Side-chain replacements in a minibinder against a Termititenax helix-turn-helix protein

The starting design is a helical minibinder of 78 residues that rests its first two helices against a helix-turn-helix domain containing protein from Termititenax. All structures and outcomes described here come from computed predictions of the interface, and no affinity has been measured.

Target sequence: MSDSQELQELCAILAKCCPKLSGEFLRAILTPNELRELCQRWRIIKMLAAGKAQREIAQTLKTSLCKITRGSRELQKKNSPLLQALQIRKQLRSQ

Starting design: SEEERDRALIEEFAQALEDAEKEVRKEEADASEEERRESIVTSVKILFKNWVTHEPLSPEAKEEVLRIATEHIKRVLQ

Predicted starting complex, target first:
């Protein structure tokens, strides 16, 4: 089974999970370091969306410019799923 | 001094370009060379825009950063 097929199965399962179960799933399947890296990548995306300079992001998060530049490339992609995720976040925080 | 700040920022920029290329080649080792080159060029352009937009570079230093970015892209695409 290809990585794409594995990912499709995982996404289908997560789509049926409430947020609590989704978090427990991720903590169970990822190592602590992998989970930290996942969360760091999301923090990078949020700071990029806020217009922060890449050197500022690197200093604040104690991470490399390479990881930040990768986030920028992903945000610039056509129909970026990260831009869509940021829009969902904005809706969730709206009151 | 302004000259020392410019030199440090230019050196950091040049190193960031090299680090970005190394990281792309590692992370996208299974991609085609053309796909890797595209990712590297995009990263160079992103870093260039970010430096000239956000960093306190003199006009001379901005020209040097542009020269470094241009030469990097040429090397990648040759």
């Amino acid at each position: 089974m290809s990585d794409s097929q594995e990912l499709q199965e995982l996404c289908a399962i997560l789509a049926k999970c409430c947020p609590k179960l989704s978090g427990e799933f991720l903590r169970a399947i990822l190592t602590p370091n992998e989970l930290r890296e996942l969360c760091q990548r999301w923090r990078i995306i949020k700071m990029l969306a806020a217009g922060k300079a890449q050197r500022e992001i690197a200093q604040t998060l104690k991470t490399s410019l390479c990881k930040i530049t990768r986030g920028s490339r992903e945000l610039q992609k056509k129909n970026s799923p990260l831009l869509q995720a940021l829009q969902i976040r904005k809706q969730l925080r709206s009151q | 001094s302004e000259e020392e700040r410019d030199r440090a920022l230019i050196e950091e920029f040049a190193q960031a370009l090299e680090d970005a290329e190394k990281e792309v080649r590692k992370e996208e080792a299974d991609a085609s060379e053309e796909e890797r080159r595209e990712s590297i060029v995009t990263s160079v352009k992103i870093l260039f825009k970010n430096w000239v937009t956000h960093e306190p570079l003199s006009p001379e230093a901005k020209e040097e950063v542009l020269r470094i970015a241009t030469e990097h892209i040429k090397r990648v695409l040759q």

From the binder's first helix, Leu9 and Glu12 lie against target Arg55, Glu23 touches target Cys66, and Glu27 and Glu28 form salt bridges with target Arg70 and Arg73, respectively. The second helix runs from Ser39, beside target Arg73, to His54, beside target Ala53, and Glu55 in the following loop pairs with target Arg55. Each step makes one or two replacements in the binder and is compared with the working design, the best one found up to that point.

Step 1 combines E12R and E27R, replacing the glutamates that form salt bridges with target Arg55 and Arg70. The modelled interaction gets much weaker, and the variant has no reliable pose. Two attractive charge pairs have probably become repulsive, although the share of each replacement is unknown. The starting design remains the working design.

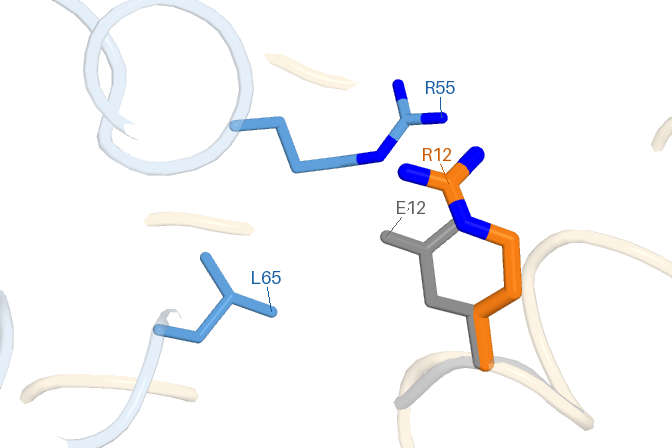
E12R near target Arg55 and Leu65, with the variant laid onto the earlier design's pose; in the close-ups the old side chain is gray, the new one orange and the target's residues blue. Each close-up shows one of several predicted models, with close polar atoms joined by dashes; a bond that most other predictions lack is treated as absent in the text.

Step 2 makes L9I and E23Y, where Leu9 rests on target Arg55 and Glu23 on target Cys66. The modelled interaction is essentially unchanged. Tyr23 reaches target Cys66, Lys67 and Arg70, while Ile9 has no lasting contact and Glu12 stops packing against target Arg55. A gain at one site may offset a loss at the other. Neither replacement is kept.

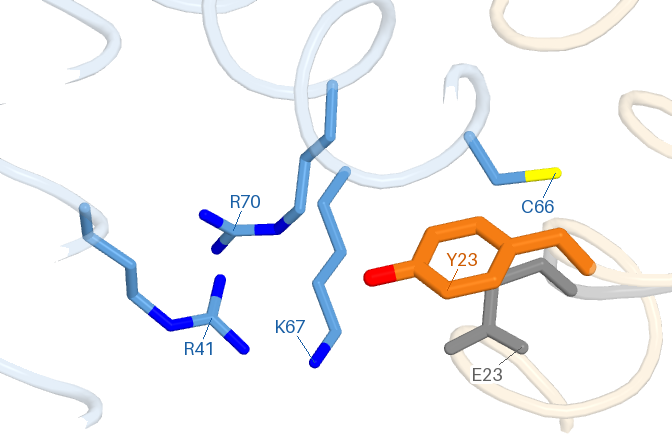
E23Y with target Arg41, Cys66, Lys67 and Arg70.

In step 3, E12Y replaces a salt-bridge partner of target Arg55, and D19E lengthens an aspartate that only grazes target Cys66. The pair weakens the modelled interaction and is dropped. Tyr12 lies against target Arg55 and Leu65 but cannot supply a negative charge, and Glu19 remains marginal. The lost salt bridge is a plausible cause, though D19E may contribute.

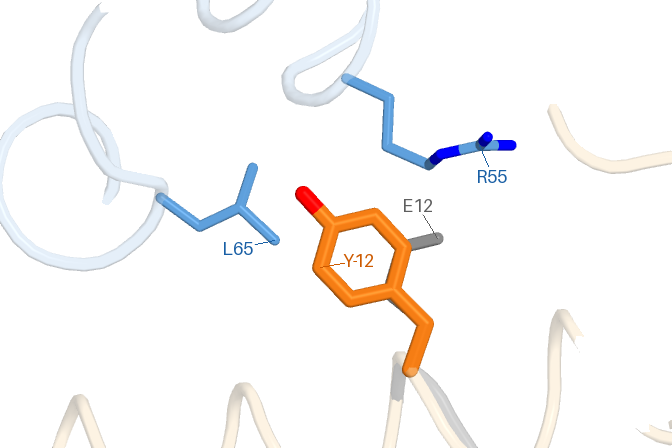
E12Y with target Arg55 and Leu65.

Step 4 tests H72F in the binder's third helix, where His72 has no consistent contact with the target. The modelled interaction stays about level. Phe72 is also out of reach, which probably explains the lack of effect, and the working design keeps its histidine.

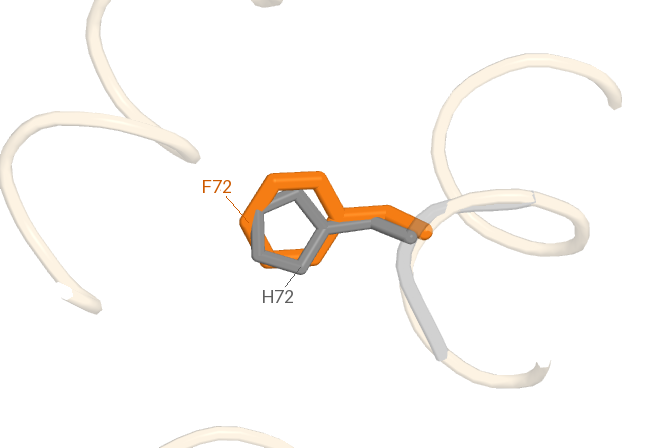
H72F, with no target residue close enough to be drawn.

Step 5 introduces D19L alone, at the aspartate on the fringe of target Cys66. The modelled interaction gets weaker, so Asp19 stays. Leu19 makes just as little contact, and the contacts do not explain the loss. An acid here may help at a distance, given the target's nearby basic residues.

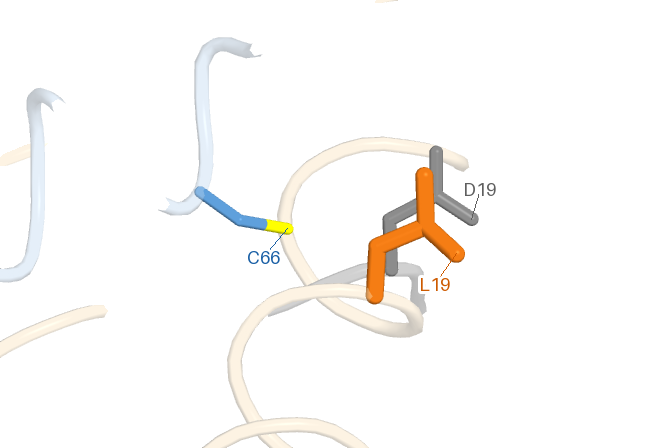
D19L beside target Cys66.

Step 6 pairs L47Y with E55I. Leu47 lightly brushes target Gln54 and Thr69, while the binder's Glu55 packs and forms a salt bridge with target Arg55. A large weakening of the modelled interaction follows, and the binder cannot be placed with confidence. Tyrosine may crowd the interface, and isoleucine cannot preserve the charge pair. Either could be responsible, and both are discarded.

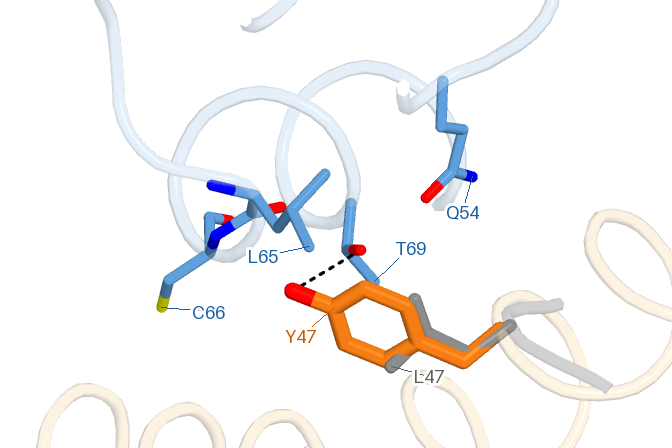
L47Y among target Gln54, Leu65, Cys66 and Thr69.

Step 7 uses L47Y together with H54I, which replaces a histidine resting on target Ala53. The modelled interaction is again much weaker, with no dependable pose, and the variant is set aside. The replacement shared with step 6 points to crowding by Tyr47, but it is not tested alone, and losing His54 may also matter.

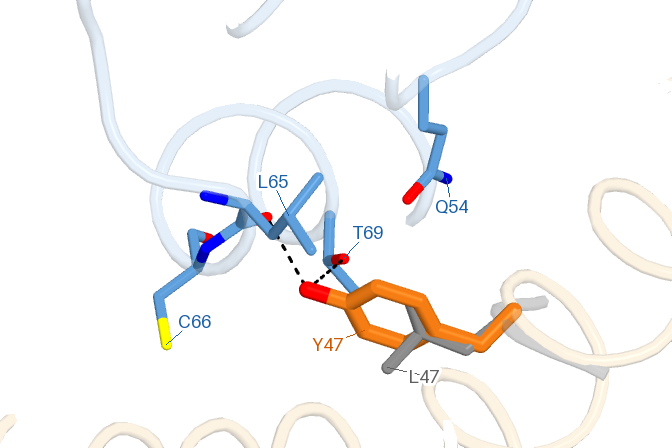
L47Y with target Gln54, Leu65, Cys66 and Thr69 around it.

Step 8 makes V24T and E28Q near target Arg73, which Val24 skims and Glu28 engages in a salt bridge. There is little change in the modelled interaction. Thr24 and Gln28 both make only glancing contact with that arginine, suggesting that this particular salt bridge contributes little. The working design stays as it is.

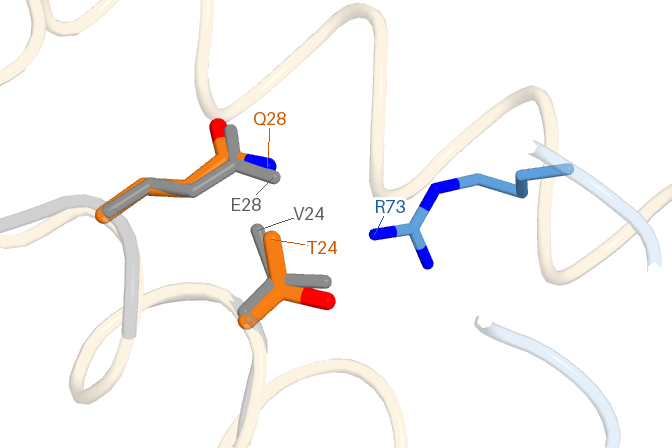
E28Q and V24T beside target Arg73.

In step 9, W51D replaces the second-helix tryptophan that lies against target Arg55. The modelled interaction weakens sharply, no convincing pose remains, and the replacement is rejected. Although aspartate complements arginine in charge, this position probably needs a sizeable nonpolar surface that a short, charged side chain cannot provide.

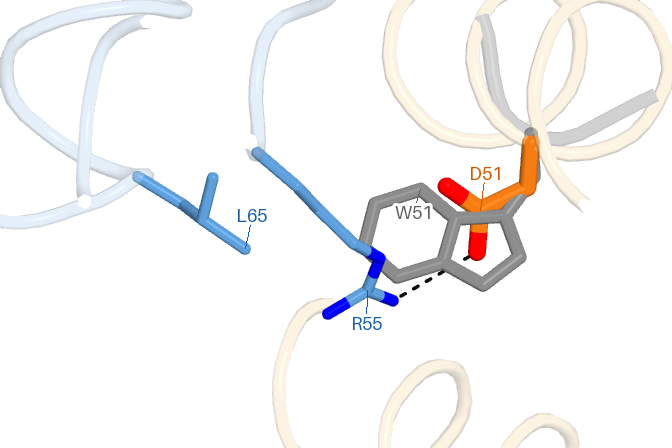
W51D near target Arg55 and Leu65.

Step 10 applies E55Y to the binder's loop glutamate, a salt-bridge partner of target Arg55. The result is a weaker modelled interaction. Tyr55 hardly reaches the arginine, and the binder's Leu9 and Glu12 lose their contacts with it too, including the Glu12 salt bridge. Glu55 appears to hold the arginine where other binder residues can meet it, and it is retained.

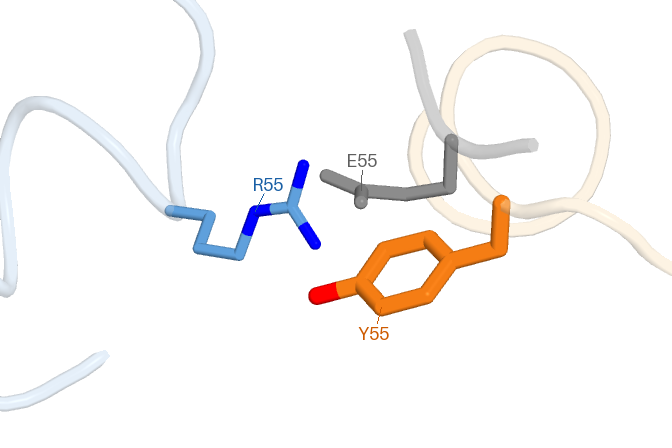
E55Y beside target Arg55.

Step 11 combines A20Y and L47E. Ala20 sits at the edge of contact with target Cys66, as Leu47 does with target Gln54 and Thr69. The modelled interaction becomes far weaker and the pose uncertain. A bulky ring at position 20 may not fit, and a charge at position 47 may be costly to bury, but the two effects cannot be separated. Neither replacement is carried forward.

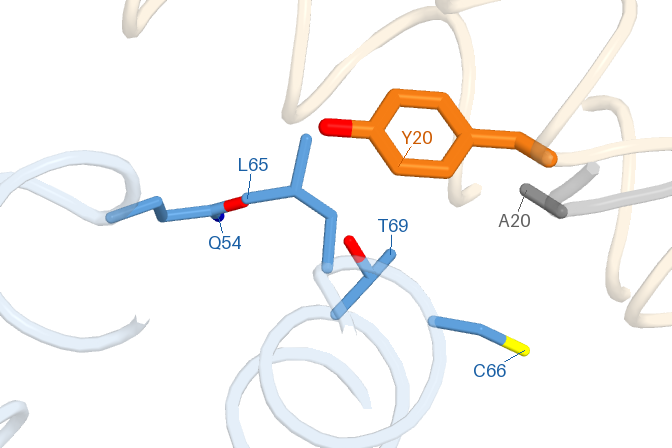
A20Y among target Gln54, Leu65, Cys66 and Thr69.

Step 12 makes W51F, at the tryptophan that rests on target Arg55. The modelled interaction gets stronger, and this variant becomes the working design. Phe51 packs against target Leu65 instead, while Leu9 and Glu12 stop packing against target Arg55. The smaller ring probably fits better against the leucine while keeping the nonpolar surface that aspartate lacks.

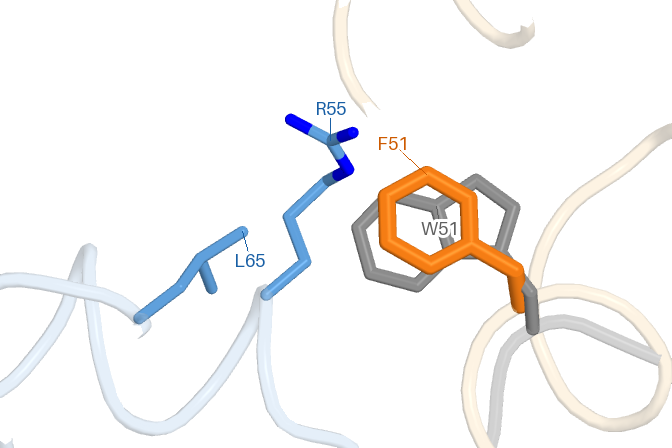
W51F with target Arg55 and Leu65.

Step 13 introduces A20L at the alanine that just grazes target Cys66. This single replacement greatly weakens the modelled interaction and leaves no trustworthy pose, so Ala20 is kept. Together with the tyrosine in step 11, it suggests that the binder approaches the target too closely here to accommodate a large side chain.

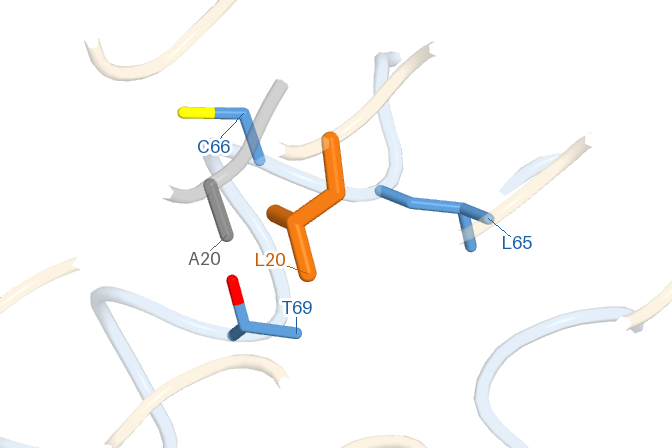
A20L near target Leu65, Cys66 and Thr69.

Step 14 pairs E11K with N50D. Glu11 has no persistent target contact, whereas Asn50 packs against target Gln54 and hydrogen-bonds to its backbone. The modelled interaction strengthens, and both replacements enter the working design. Asp50 keeps the same contacts, Lys11 stays clear of the target, and Leu9, Glu12 and Phe51 now all pack against target Arg55. A carboxylate may accept the backbone hydrogen bond more effectively and suit the basic surroundings, but a contribution from E11K cannot be excluded.

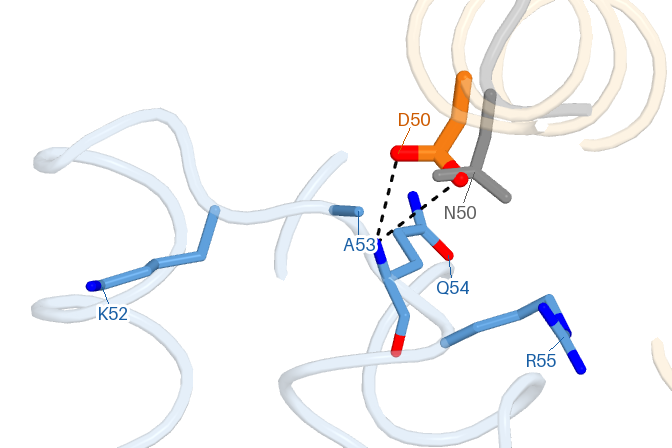
N50D with target Lys52, Ala53, Gln54 and Arg55.

In step 15, D50E lengthens the acid bonded to the backbone of target Gln54, and E55K reverses the charge of a residue paired with target Arg55. The modelled interaction is much weaker, and the binder has no settled placement. Lysine probably repels the arginine, and glutamate may be too long for the backbone hydrogen bond. Their separate effects are unknown, and both are dropped.

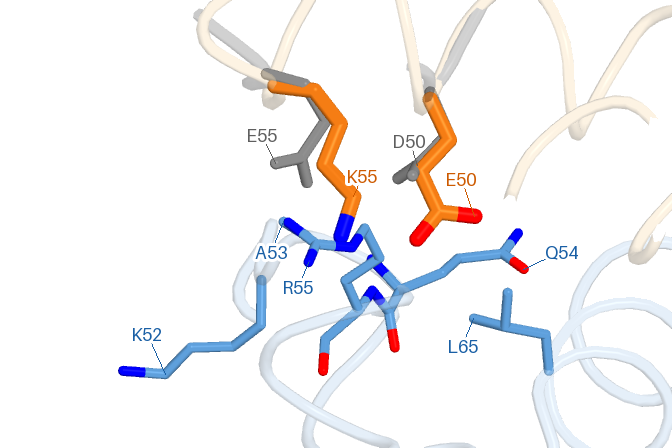
D50E and E55K near target Lys52, Ala53, Gln54, Arg55 and Leu65, with the variant laid onto the earlier design's pose.

Step 16 tests L9I by itself, with Leu9 packed against target Arg55. The modelled interaction gets weaker, and the leucine stays. Ile9 scarcely meets the arginine, probably because isoleucine branches closer to the backbone and presents less of its bulk at the tip. E23Y may have masked a similar cost in step 2.

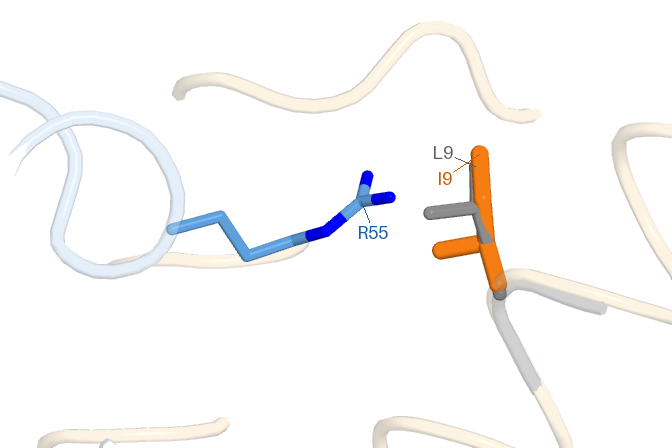
L9I beside target Arg55.

Step 17 makes E28S and S43D, altering two partners of target Arg73: Glu28 forms a salt bridge with it and Ser43 a hydrogen bond. The variant gives a stronger modelled interaction and becomes the working design. Ser28 has no regular target contact, while Asp43 takes over the salt bridge and packs against target Thr69 and Arg73. The negative charge is probably better placed on the second helix, which agrees with the tolerated loss of Glu28 in step 8, although neither replacement is tested alone.

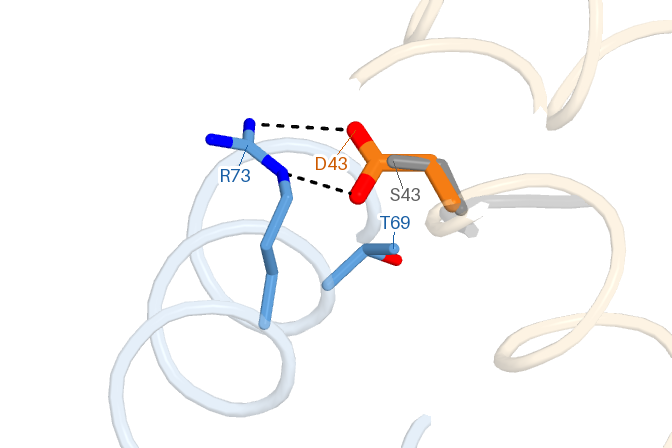
S43D with target Thr69 and Arg73.

Step 18 applies L9I to this updated design, in which Leu9 still rests on target Arg55. The modelled interaction weakens, and the replacement is not adopted. Ile9 again makes only faint contact with the arginine. The binder's Glu12 gains a contact with target Leu65, but this apparently does not compensate.

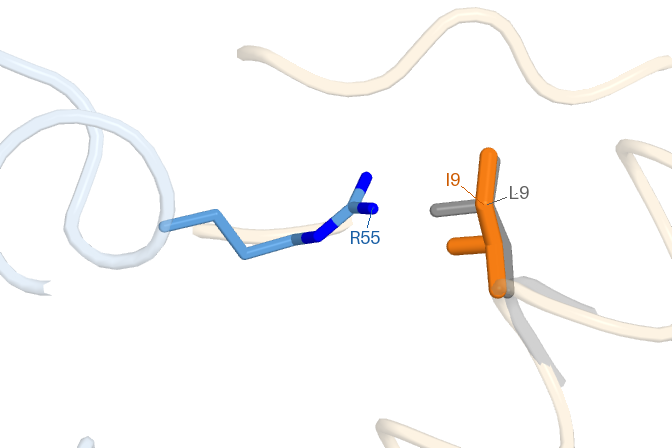
L9I next to target Arg55.

Step 19 combines L9I, at the leucine lying on target Arg55, with H72F, at the histidine away from the interface. The modelled interaction is weaker, and the working design is unchanged. Ile9 has little contact with the arginine and Phe72 has no stable contact at all. Given the results for each replacement alone, L9I is the likely cause.

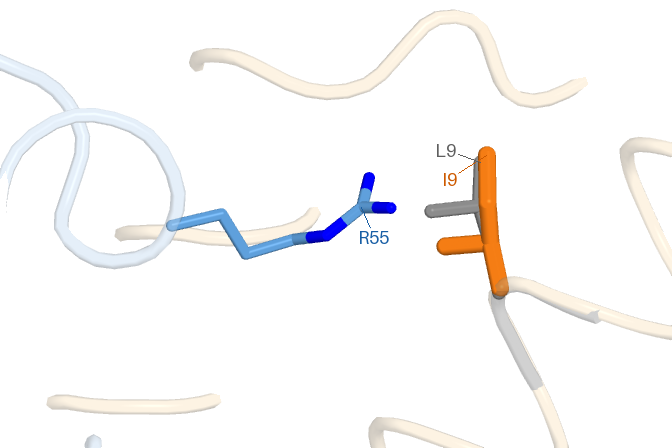
L9I with target Arg55.

The best design overall is the one from step 17, carrying E11K, E28S, S43D, N50D and W51F. Its modelled interaction is much stronger than that of the starting design, and its interface is predicted with confidence. Among its other differences from the start, Ile46 and Leu47 pack against target Thr69, and His54 hydrogen-bonds to the backbone of target Gly51.

Final design: SEEERDRALIKEFAQALEDAEKEVRKESADASEEERRESIVTDVKILFKDFVTHEPLSPEAKEEVLRIATEHIKRVLQ

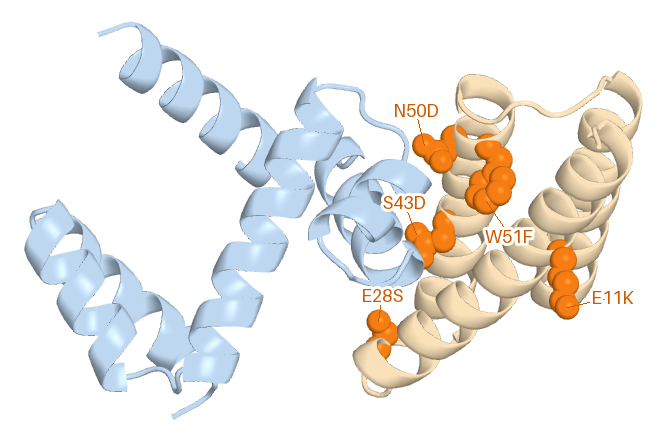
The whole final complex, with the target in pale blue, the binder in pale orange and the side chains that differ from the start as orange spheres.

For this target, the predictions favor a binder that places acidic side chains against the arginines and closely fitting nonpolar ones between them. Target Arg55 is best served by Glu12 and Glu55 for charge and Leu9 for packing, with Phe51 reaching both it and target Leu65. The favored design also pairs Glu27 with target Arg70, Asp43 with target Arg73 and Asp50 with the backbone of target Gln54, although these three assignments rest on paired replacements. Ile46 and Leu47 cover target Thr69, and Ala20 leaves room near target Cys66. Binder positions 28 and 72 appear comparatively tolerant.

The predictions argue against positive charges facing the target's arginines, loss of the acids around target Arg55, and a large side chain at binder position 20. They also disfavor aspartate at position 51, isoleucine at position 9 and leucine at position 19. Tyrosine and glutamate at position 47 are best avoided as well, though each is tested only alongside another replacement.